Side-chain substitutions in an antibody Fv modelled against a DUF3866 family protein

The target was a DUF3866 family protein from Promicromonosporaceae, possibly a single domain of it: MITWRTATVVSHAKAWTGAQELNVKLHTPLPGRPDDPHATVRALAYTQLVGTPHPGDHVLLNVSALARGLGTGGYALVVGLGQDSVAGP

The starting Fv comprised heavy (HC) and light (LC) variable domains: VH: EVQLVQSGAEVKKPGESLKISCKGSGYDFLLYLLGWVRQMPGEGLEWLGIIAPYNSRAKYSPSFQGQVTISVDKSINTAYLHWSSLKASDTAMYFCARKQEYGDEEHIFFAWLDPWGQGTLVTVSS VL: EIQMTQSPSTLSASVGDRVTITCRASQSIGKSLAWYQQKPGKAPKLLIYKADTLESGVPSRFSASGSGTEFTLTISGLQPDDFATYYCQQDFIISSAFGQGTKVEIK

The predicted pose of the binder on its target:
């Protein structure tokens, strides 16, 4: 199962020192969710490692927690920004 | 199965350089943060720093900033901890560990370390 | 900078005992707390994450609770395999802080 996705940042949500929660729109469906091809999901960026993504930015995500449907929610993790991963990791 | 396998024990003298390794397998190495933890003889666990393997960016504990370098070789899914000049006080067990994250519907966010590498004992003595 | 204070430092107990270990954070960390078990010469092993959730494969005699600044780990019916050192850890954002550890020794 491929556990990464690309997405476009829609908006910022809560922030902490060193972390930014994002709402992001996936470019392809989550694994096991082909019926929701443009899902908006929550993502987390550790800003000292990946910077602060802004609305309209493209991000590479680790979606493994979301794909497994853990609990009542979950975050994708921002792994990288922009053009860093055309073919994925 | 997810594993972190570390390089073997090292015996070095003060002033020598050293690079120890941590190889990840059974998961997408580039998709997870990886941390380093020190344990001095008879002491507790102490965070050294963390690296994002995808972009090779690292963040260090203030106590260790400038004293060690954390790096990765993406082609072999391996992280490194590197000293340019060892001190006797660097004698310790060193662990790598993968960082996990999870958030719930209230935007509460959790993290923990799993799995851990088996540890690398570094002994620095005259 | 968040500091974690763990008590007691050492605990002597017998097989079958109920033991409780406490961890306090210098400021509220919600439920961003994990518990680890470590045996001499071995890597730490995850027991509890999200303050109260048992990791897969961990015996049900382990339980934990807490939120904010005060957290507990309880072992109900201590077994020989449970004599080890236990650490709490706050790992919020990219910084981390461990408690100093609690050694559980055979009485």
């Amino acid at each position: 199962m491929i556990t990464w996705r690309t997405a476009t940042v829609v908006s910022h949500a809560k922030a902490w020192t060193g972390a930014q929660e994002l709402n992001v729109k996936l470019h392809t469906p989550l694994p096991g969710r082909p019926d929701d091809p443009h899902a908006t999901v929550r993502a987390l960026a550790y800003t000292q490692l990946v910077g602060t993504p802004h609305p309209g930015d493209h991000v590479l995500l680790n979606v493994s927690a979301l794909a497994r449907g853990l609990g009542t929610g979950g975050y994708a993790l921002v792994v990288g920004l922009g053009q860093d991963s055309v073919a994925g990791p | 199965e997810v594993q972190l396998v570390q390089s073997g024990a090292e015996v070095k003298k003060p002033g020598e350089s050293l690079k120890i390794s941590c190889k990840g397998s059974g998961y997408d190495f580039l998709l997870y943060l990886l941390g380093w933890v020190r344990q001095m003889p008879g002491e507790g666990l102490e965070w050294l720093g963390i690296i994002a393997p995808y972009n090779s960016r690292a963040k260090y504990s203030p106590s260790f900033q400038g004293q060690v370098t954390i790096s990765v070789d993406k082609s072999i899914n391996t992280a490194y901890l590197h000293w340019s000049s060892l001190k006797a006080s660097d004698t310790a067990m060193y662990f790598c560990a993968r960082k996990q994250e999870y958030g719930d519907e209230e935007h509460i966010f959790f993290a923990w370390l799993d799995p851990w590498g088996q540890g690398t004992l570094v002994t620095v003595s005259s | 900078e968040i500091q974690m204070t763990q008590s007691p430092s050492t605990l002597s107990a017998s097989v079958g005992d109920r033991v409780t270990i406490t961890c306090r954070a210098s400021q509220s960390i919600g439920k961003s707390l994990a518990w680890y078990q470590q045996k001499p010469g071995k890597a730490p092993k995850l027991l509890i994450y999200k303050a109260d959730t048992l990791e897969s494969g961990v015996p049900s005699r382990f339980s934990a609770s807490g939120s904010g600044t005060e957290f507990t780990l309880t072992i109900s019916g201590l077994q020989p395999d449970d004599f080890a050192t236990y650490y709490c850890q706050q790992d919020f954002i990219i910084s981390s802080a461990f408690g100093q550890g609690t050694k559980v020794e055979i009485k």

Residues are numbered sequentially along each chain, and those without an HC or LC label belong to the target. All structures and binding outcomes here were predicted by computer, and none was measured experimentally.

The site spanned several strands and the adjoining helices and loops. HC CDR1 and CDR2 covered Trp4, Leu49, Leu60, Asn62 and Val79, while HC CDR3 reached Glu21, Arg42, Leu44 and the loop around Gly74. Both chains met at Tyr46. Each variant was built on and compared with the template, the best design up to that point.

Changing HC tyrosine 54 to leucine and HC aspartate 104 to glutamate was predicted to weaken binding. The tyrosine, in CDR2, had lain against Leu60, Val79, Gly80 and Asp84 and hydrogen-bonded to Ser85, whereas leucine reached only Val79 and Val86. In CDR3, glutamate lost the backbone hydrogen bond to Arg42. Either loss could have been responsible.

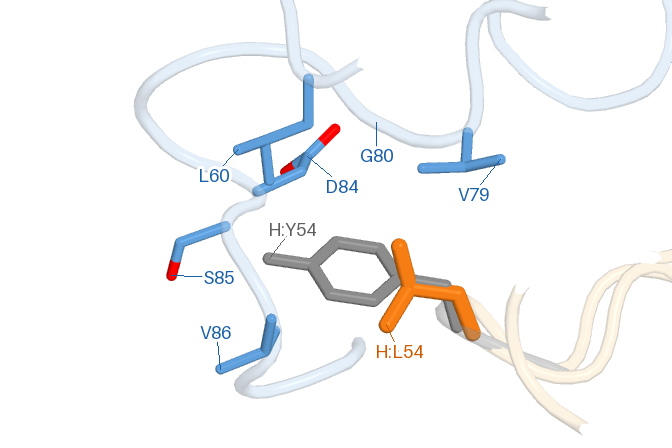
HC tyrosine 54 to leucine near Leu60, Val79 and Ser85, with the old side chain gray, the new one orange and target residues blue. Only one of the repeated predictions is pictured each time, with dashes for its possible hydrogen bonds; the text goes by what most predictions agree on, which may be fewer bonds.

Substituting HC leucine 31 to isoleucine and LC isoleucine 93 to leucine was predicted to be harmless. HC Ile31 kept its backbone hydrogen bond to Asn62 and its contacts with Trp4 and Val79, and added Thr3. LC Leu93, in CDR3, left Gly18 and Ala19 but held Tyr46. With no net gain, the template was kept.

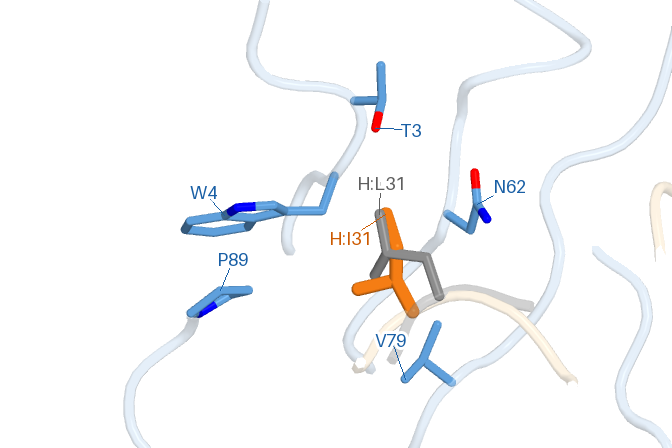
HC leucine 31 to isoleucine beside Thr3, Trp4, Asn62 and Val79.

A variant with HC leucine 30 to glycine and HC tyrosine 54 to histidine was expected to be a much weaker binder. It could not be placed reliably on the target. Glycine removed the side chain that had rested on Pro89, and histidine offered a smaller, more polar ring to Leu60 and Val79.

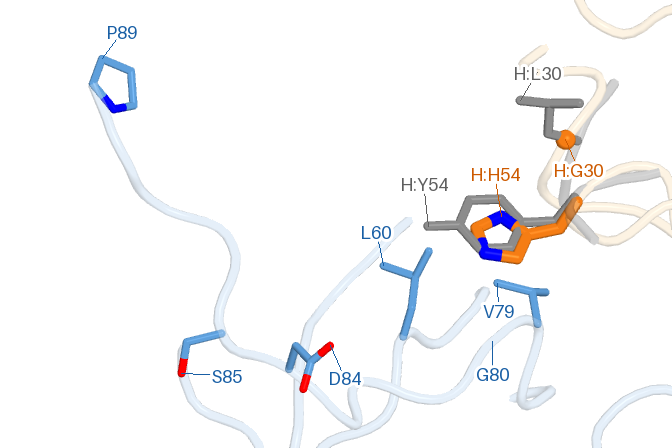
HC leucine 30 to glycine and HC tyrosine 54 to histidine, with Leu60, Val79 and Pro89.

Pairing HC asparagine 55 to aspartate with HC phenylalanine 109 to leucine was predicted to be very harmful. No dependable complex emerged. The asparagine had hydrogen-bonded to the backbone of Leu49, and aspartate, lacking a side-chain donor, probably could not replace it. The phenylalanine's contact with Leu44 may also have suffered.

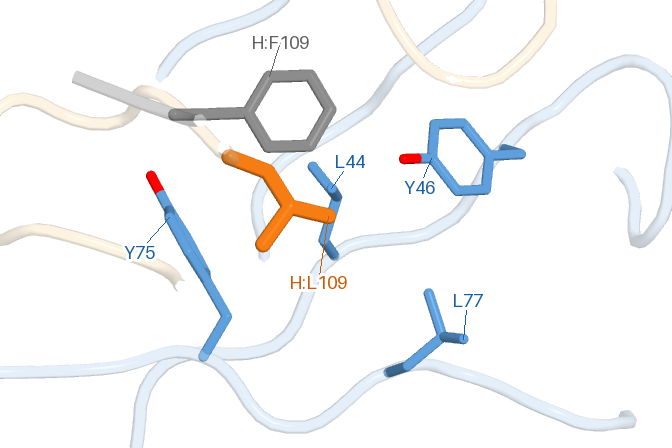
HC phenylalanine 109 to leucine, overlaid on the template's pose near Leu44 and Tyr46.

Changing HC histidine 107 to aspartate and LC isoleucine 93 to tryptophan was predicted to be neutral. Aspartate lost the histidine's hydrogen bonds to Glu21 and Arg42. Tryptophan spread across Trp16, Ala19, Leu44 and Tyr46, and HC Glu105 gained a hydrogen bond to the Gly73 backbone. Gains and losses may have cancelled, and the template stayed.

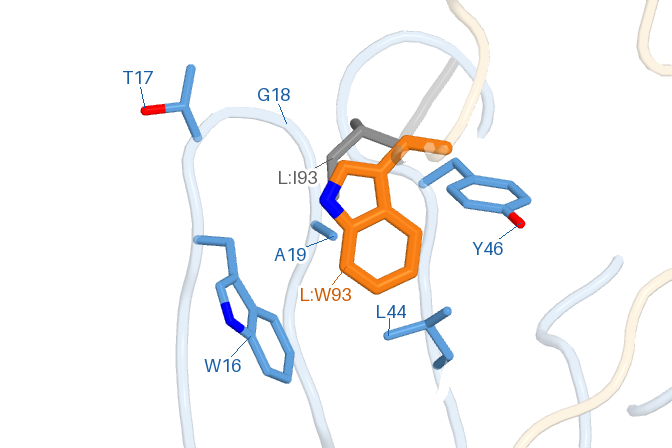
LC isoleucine 93 to tryptophan among Trp16, Ala19, Leu44 and Tyr46.

The combination of HC tyrosine 32 to arginine and LC phenylalanine 92 to threonine was predicted to weaken binding greatly. Its binding mode was uncertain. The tyrosine, in CDR1, had hydrogen-bonded to Ser64, a geometry that flexible, charged arginine might not reproduce. LC Phe92 had made no consistent target contact, though it may have supported its own loop.

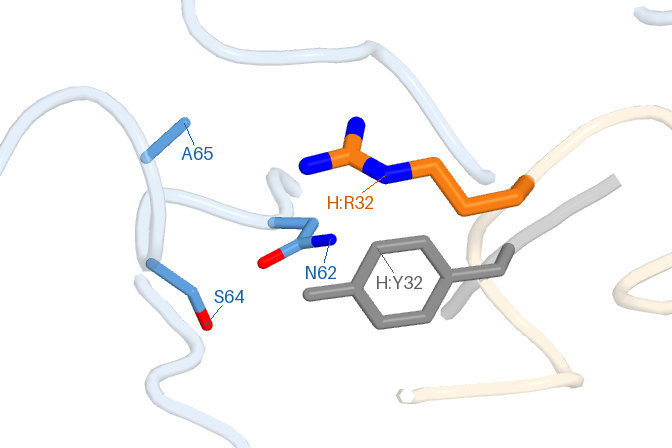
HC tyrosine 32 to arginine near Asn62, Ser64 and Ala65.

Substituting HC glutamate 101 to valine and HC isoleucine 108 to asparagine was predicted to be helpful. The glutamate had placed a charge against Tyr46 and Leu77, and valine, touching only Tyr46, plausibly suited this largely nonpolar surface better. HC Asn108, like the isoleucine, stayed at the margin near Tyr75. HC Lys99 gained contact with Tyr46 and HC Phe109 with Tyr75, while LC Ile93 slipped off Ala19 and Tyr46. This variant became the template.

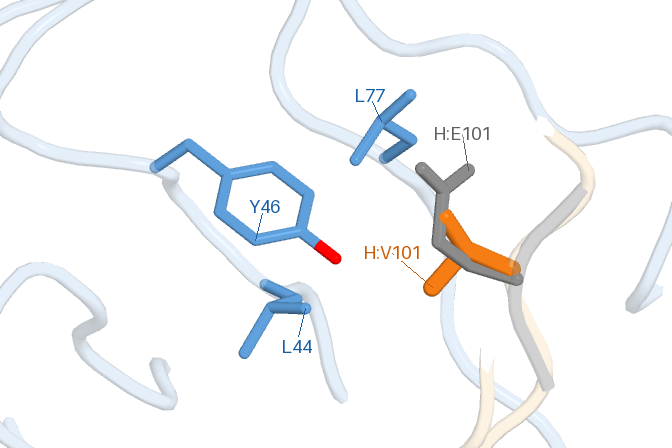
HC glutamate 101 to valine beside Leu44, Tyr46 and Leu77.

With HC tyrosine 32 to valine and HC tyrosine 102 to proline, the Fv was expected to be a far weaker binder. No trustworthy pose was found. Valine had no hydroxyl to offer Ser64, and proline removed the ring that had lain on Gly74, perhaps also distorting CDR3.

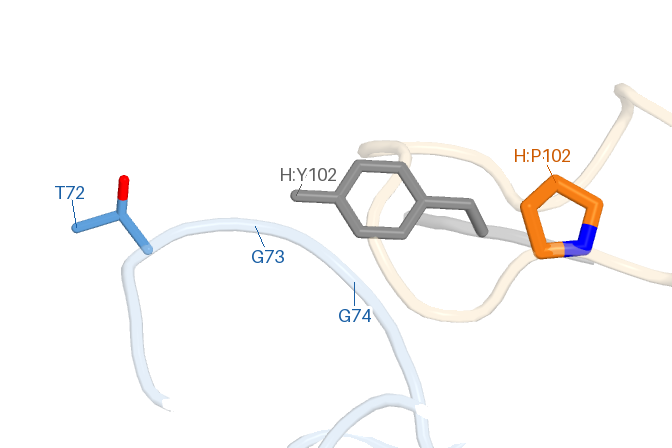
HC tyrosine 102 to proline beside Thr72, Gly73 and Gly74.

Changing HC leucine 30 to threonine and HC phenylalanine 110 to tyrosine was predicted to be severely harmful. The Fv had no well-defined position on the target. The leucine had only grazed Val79 and Pro89, and the phenylalanine had no lasting target contact, so the contacts did not explain the result.

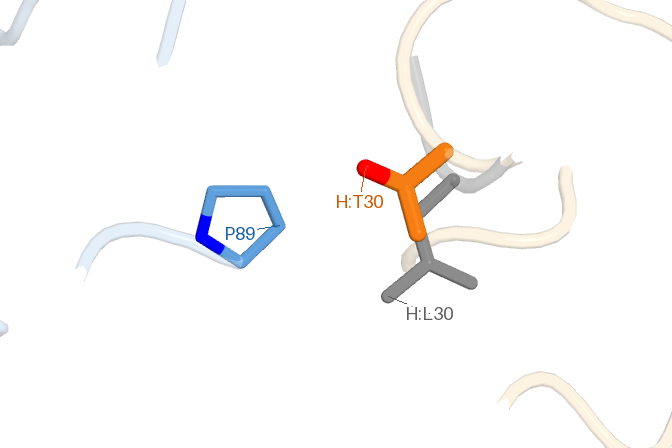
HC leucine 30 to threonine, superimposed on the template's pose near Pro89.

Combining HC asparagine 55 to valine with HC arginine 57 to tryptophan was predicted to weaken binding sharply. The complex could not be modelled with confidence. Valine, like aspartate earlier, had no side-chain donor for the Leu49 backbone. Bulky tryptophan may also have crowded a spot where arginine had just brushed Leu49.

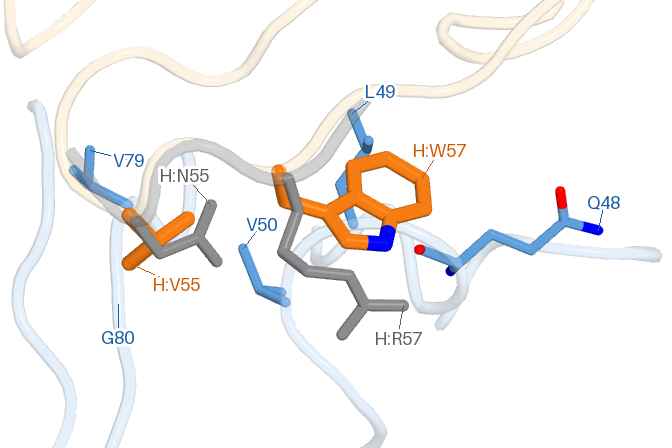
HC asparagine 55 to valine and HC arginine 57 to tryptophan, overlaid on the template's pose near Gln48, Leu49 and Val50.

A variant carrying HC alanine 52 to valine and HC tyrosine 54 to phenylalanine was expected to be a much weaker binder. Its placement was unresolved. The alanine had sat against Leu49, possibly leaving no room for valine. Phenylalanine kept the ring but lacked the hydroxyl of a tyrosine that, in this template, hydrogen-bonded to Gln83.

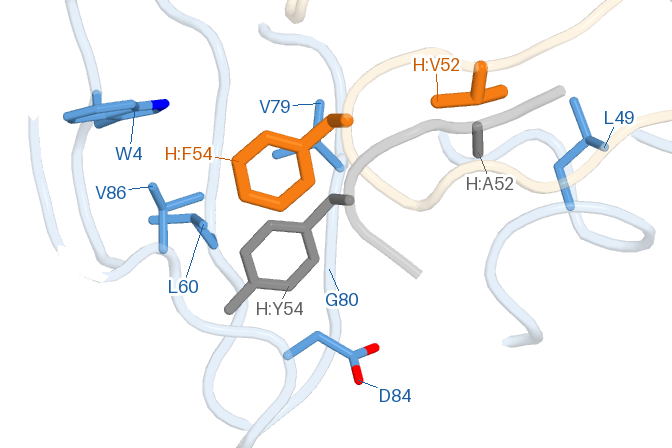
HC alanine 52 to valine and HC tyrosine 54 to phenylalanine, with Leu49, Leu60 and Val79.

Substituting HC phenylalanine 109 to isoleucine and LC isoleucine 94 to leucine was predicted to strengthen binding. The phenylalanine had touched Trp16, Ala19, Leu44, Tyr46 and Tyr75, whereas isoleucine kept only Trp16 and Leu44. LC Leu94 still covered Tyr46 and Leu49. LC Ile93 now settled against Trp16, Ala19 and Tyr46, although HC Lys99 eased away from Tyr46 and HC His107 stopped packing against Glu21. The pair may have let the two CDR3 loops share this hydrophobic surface better, and both substitutions entered the template.

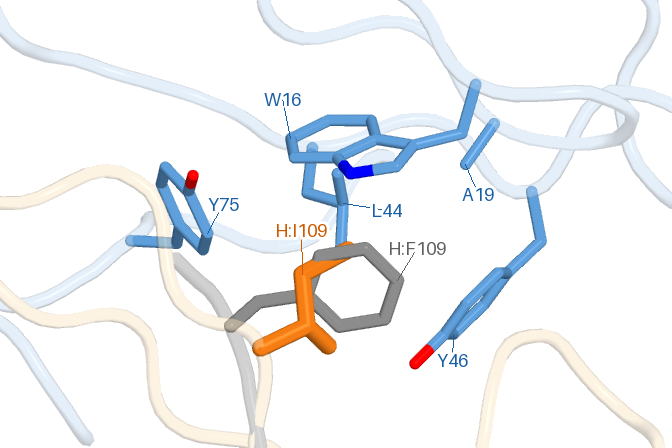
HC phenylalanine 109 to isoleucine among Trp16, Leu44, Tyr46 and Tyr75.

Changing HC glutamine 100 to isoleucine and LC isoleucine 93 to asparagine was predicted to be harmful. Neither residue at HC 100 engaged the target consistently. Asparagine traded packing against Trp16, Gly18, Ala19 and Tyr46 for a hydrogen bond to the Thr17 backbone, apparently a poor exchange even with HC Glu105 newly touching Thr72.

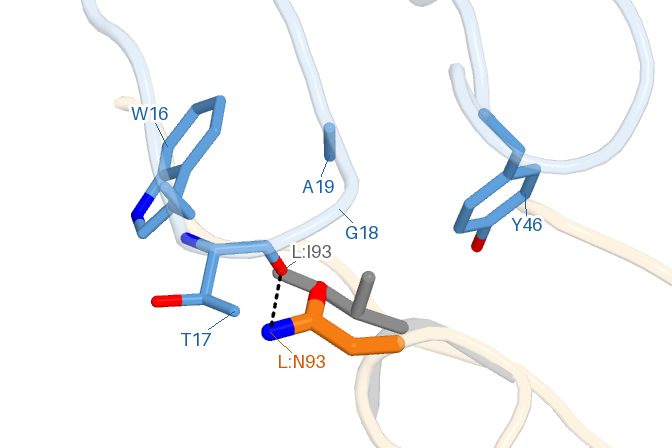
LC isoleucine 93 to asparagine near Trp16, Thr17, Ala19 and Tyr46.

Together, HC tyrosine 54 to histidine and LC isoleucine 93 to asparagine were predicted to weaken binding greatly. Histidine kept Leu60 and Val79 but lost Gly80, and asparagine merely skimmed Thr17 and Tyr46. HC Lys99 and HC His107 regained their packing, but this apparently could not offset thinner cover of two hydrophobic patches.

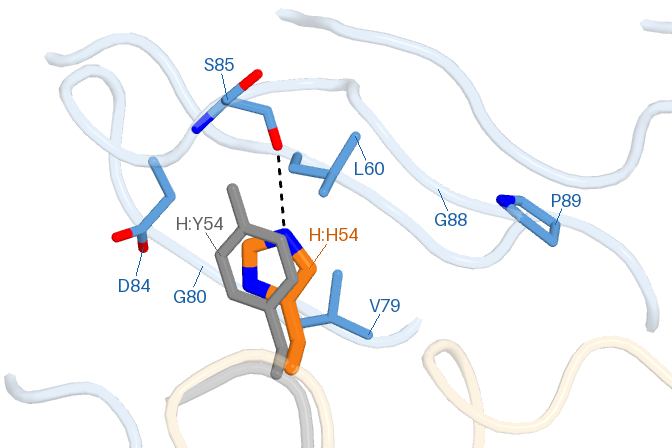
HC tyrosine 54 to histidine beside Leu60, Val79 and Gly80.

The variant with HC lysine 99 to valine and HC glutamate 105 to histidine was expected to be a weaker binder. The glutamate had been peripheral, whereas histidine hydrogen-bonded to the backbone of Thr72 and Gly73, and HC His107 reached Trp16. However, valine lost the lysine's light touch on Tyr46, and LC Leu94 left Leu49. New bonds at the rim evidently did not guarantee a better fit.

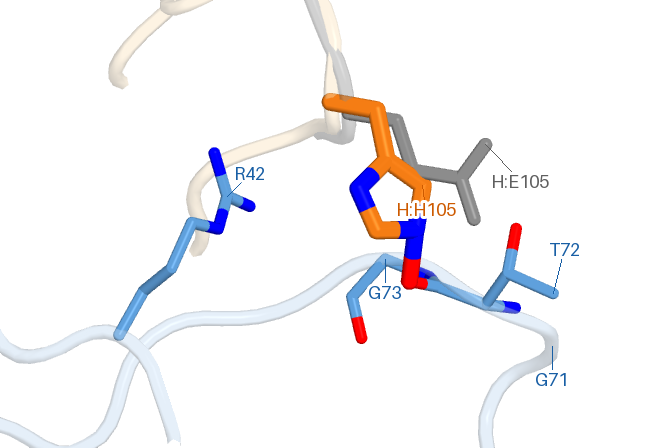
HC glutamate 105 to histidine near Arg42, Thr72 and Gly73.

Pairing HC glutamate 105 to isoleucine with LC phenylalanine 92 to leucine was predicted to be very harmful. No convincing complex was obtained. The phenylalanine lay against Trp16 in this template, and leucine may have been a poor stand-in for its ring. Isoleucine also removed a negative charge near Arg42.

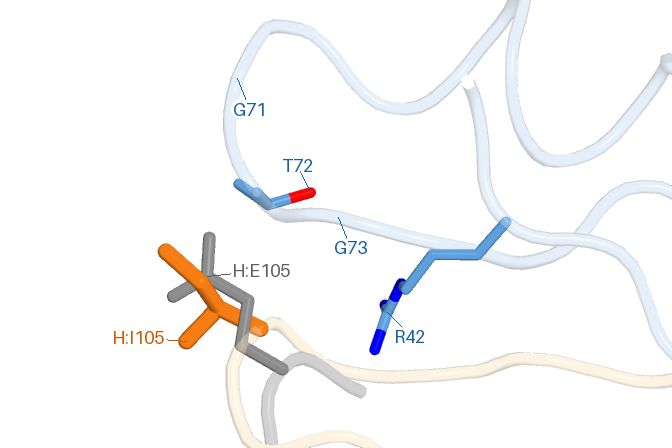
HC glutamate 105 to isoleucine near Arg42, Thr72 and Gly73.

Substituting HC leucine 31 to aspartate and HC glutamate 105 to serine was predicted to weaken binding severely. The pose was again uncertain. The leucine had nestled among Trp4, Asn62, Val79 and Pro89, where burying a carboxylate would probably be costly. Serine replaced a residue that had only skirted Arg42, Thr72 and Gly73.

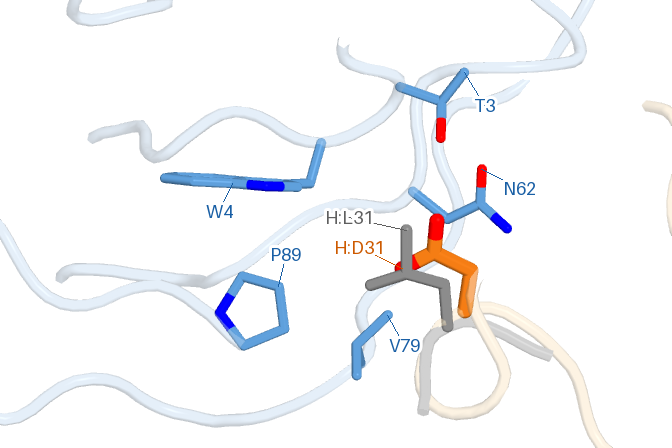
HC leucine 31 to aspartate, superimposed on the template's pose among Trp4, Asn62, Val79 and Pro89.

The best design carried HC Val101, HC Asn108, HC Ile109 and LC Leu94. It had a confidently modelled interface and was expected to be a much stronger binder than the starting Fv: VH: EVQLVQSGAEVKKPGESLKISCKGSGYDFLLYLLGWVRQMPGEGLEWLGIIAPYNSRAKYSPSFQGQVTISVDKSINTAYLHWSSLKASDTAMYFCARKQVYGDEEHNIFAWLDPWGQGTLVTVSS VL: EIQMTQSPSTLSASVGDRVTITCRASQSIGKSLAWYQQKPGKAPKLLIYKADTLESGVPSRFSASGSGTEFTLTISGLQPDDFATYYCQQDFILSSAFGQGTKVEIK

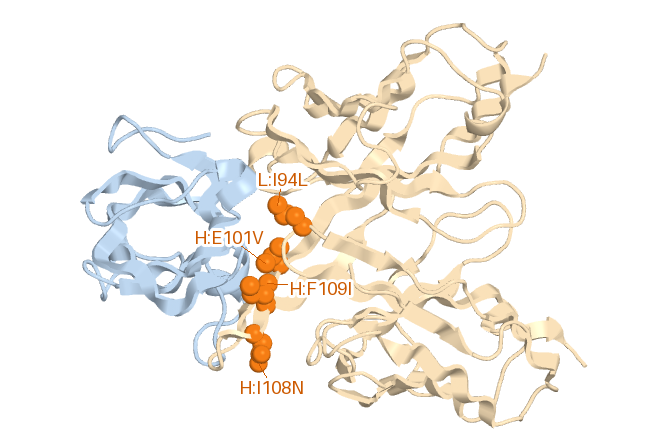
The final complex, with the target pale blue, the Fv pale orange and side chains that differ from the start as orange spheres.

Because substitutions came in pairs, individual preferences remained inferences. The predictions favored hydrophobic cover of Trp16, Leu44, Tyr46 and Leu49, supplied by aliphatic residues at HC 33, 101 and 109 and LC 93 and 94, with phenylalanine at LC 92. LC 93 also tolerated leucine or tryptophan. The patch around Trp4, Leu60 and Val79 suited leucine or isoleucine at HC 31 and tyrosine at HC 54.

Around these patches, the predictions favored keeping HC Tyr32 bonded to Ser64, HC Asn55 to the Leu49 backbone and HC Asp104, through its backbone, to Arg42, along with small HC Ala52, HC Leu30 and HC Tyr102. They argued against charge at HC 31, asparagine at LC 93, any tested replacement of HC Tyr54, and trading hydrophobic packing for hydrogen bonds at the rim.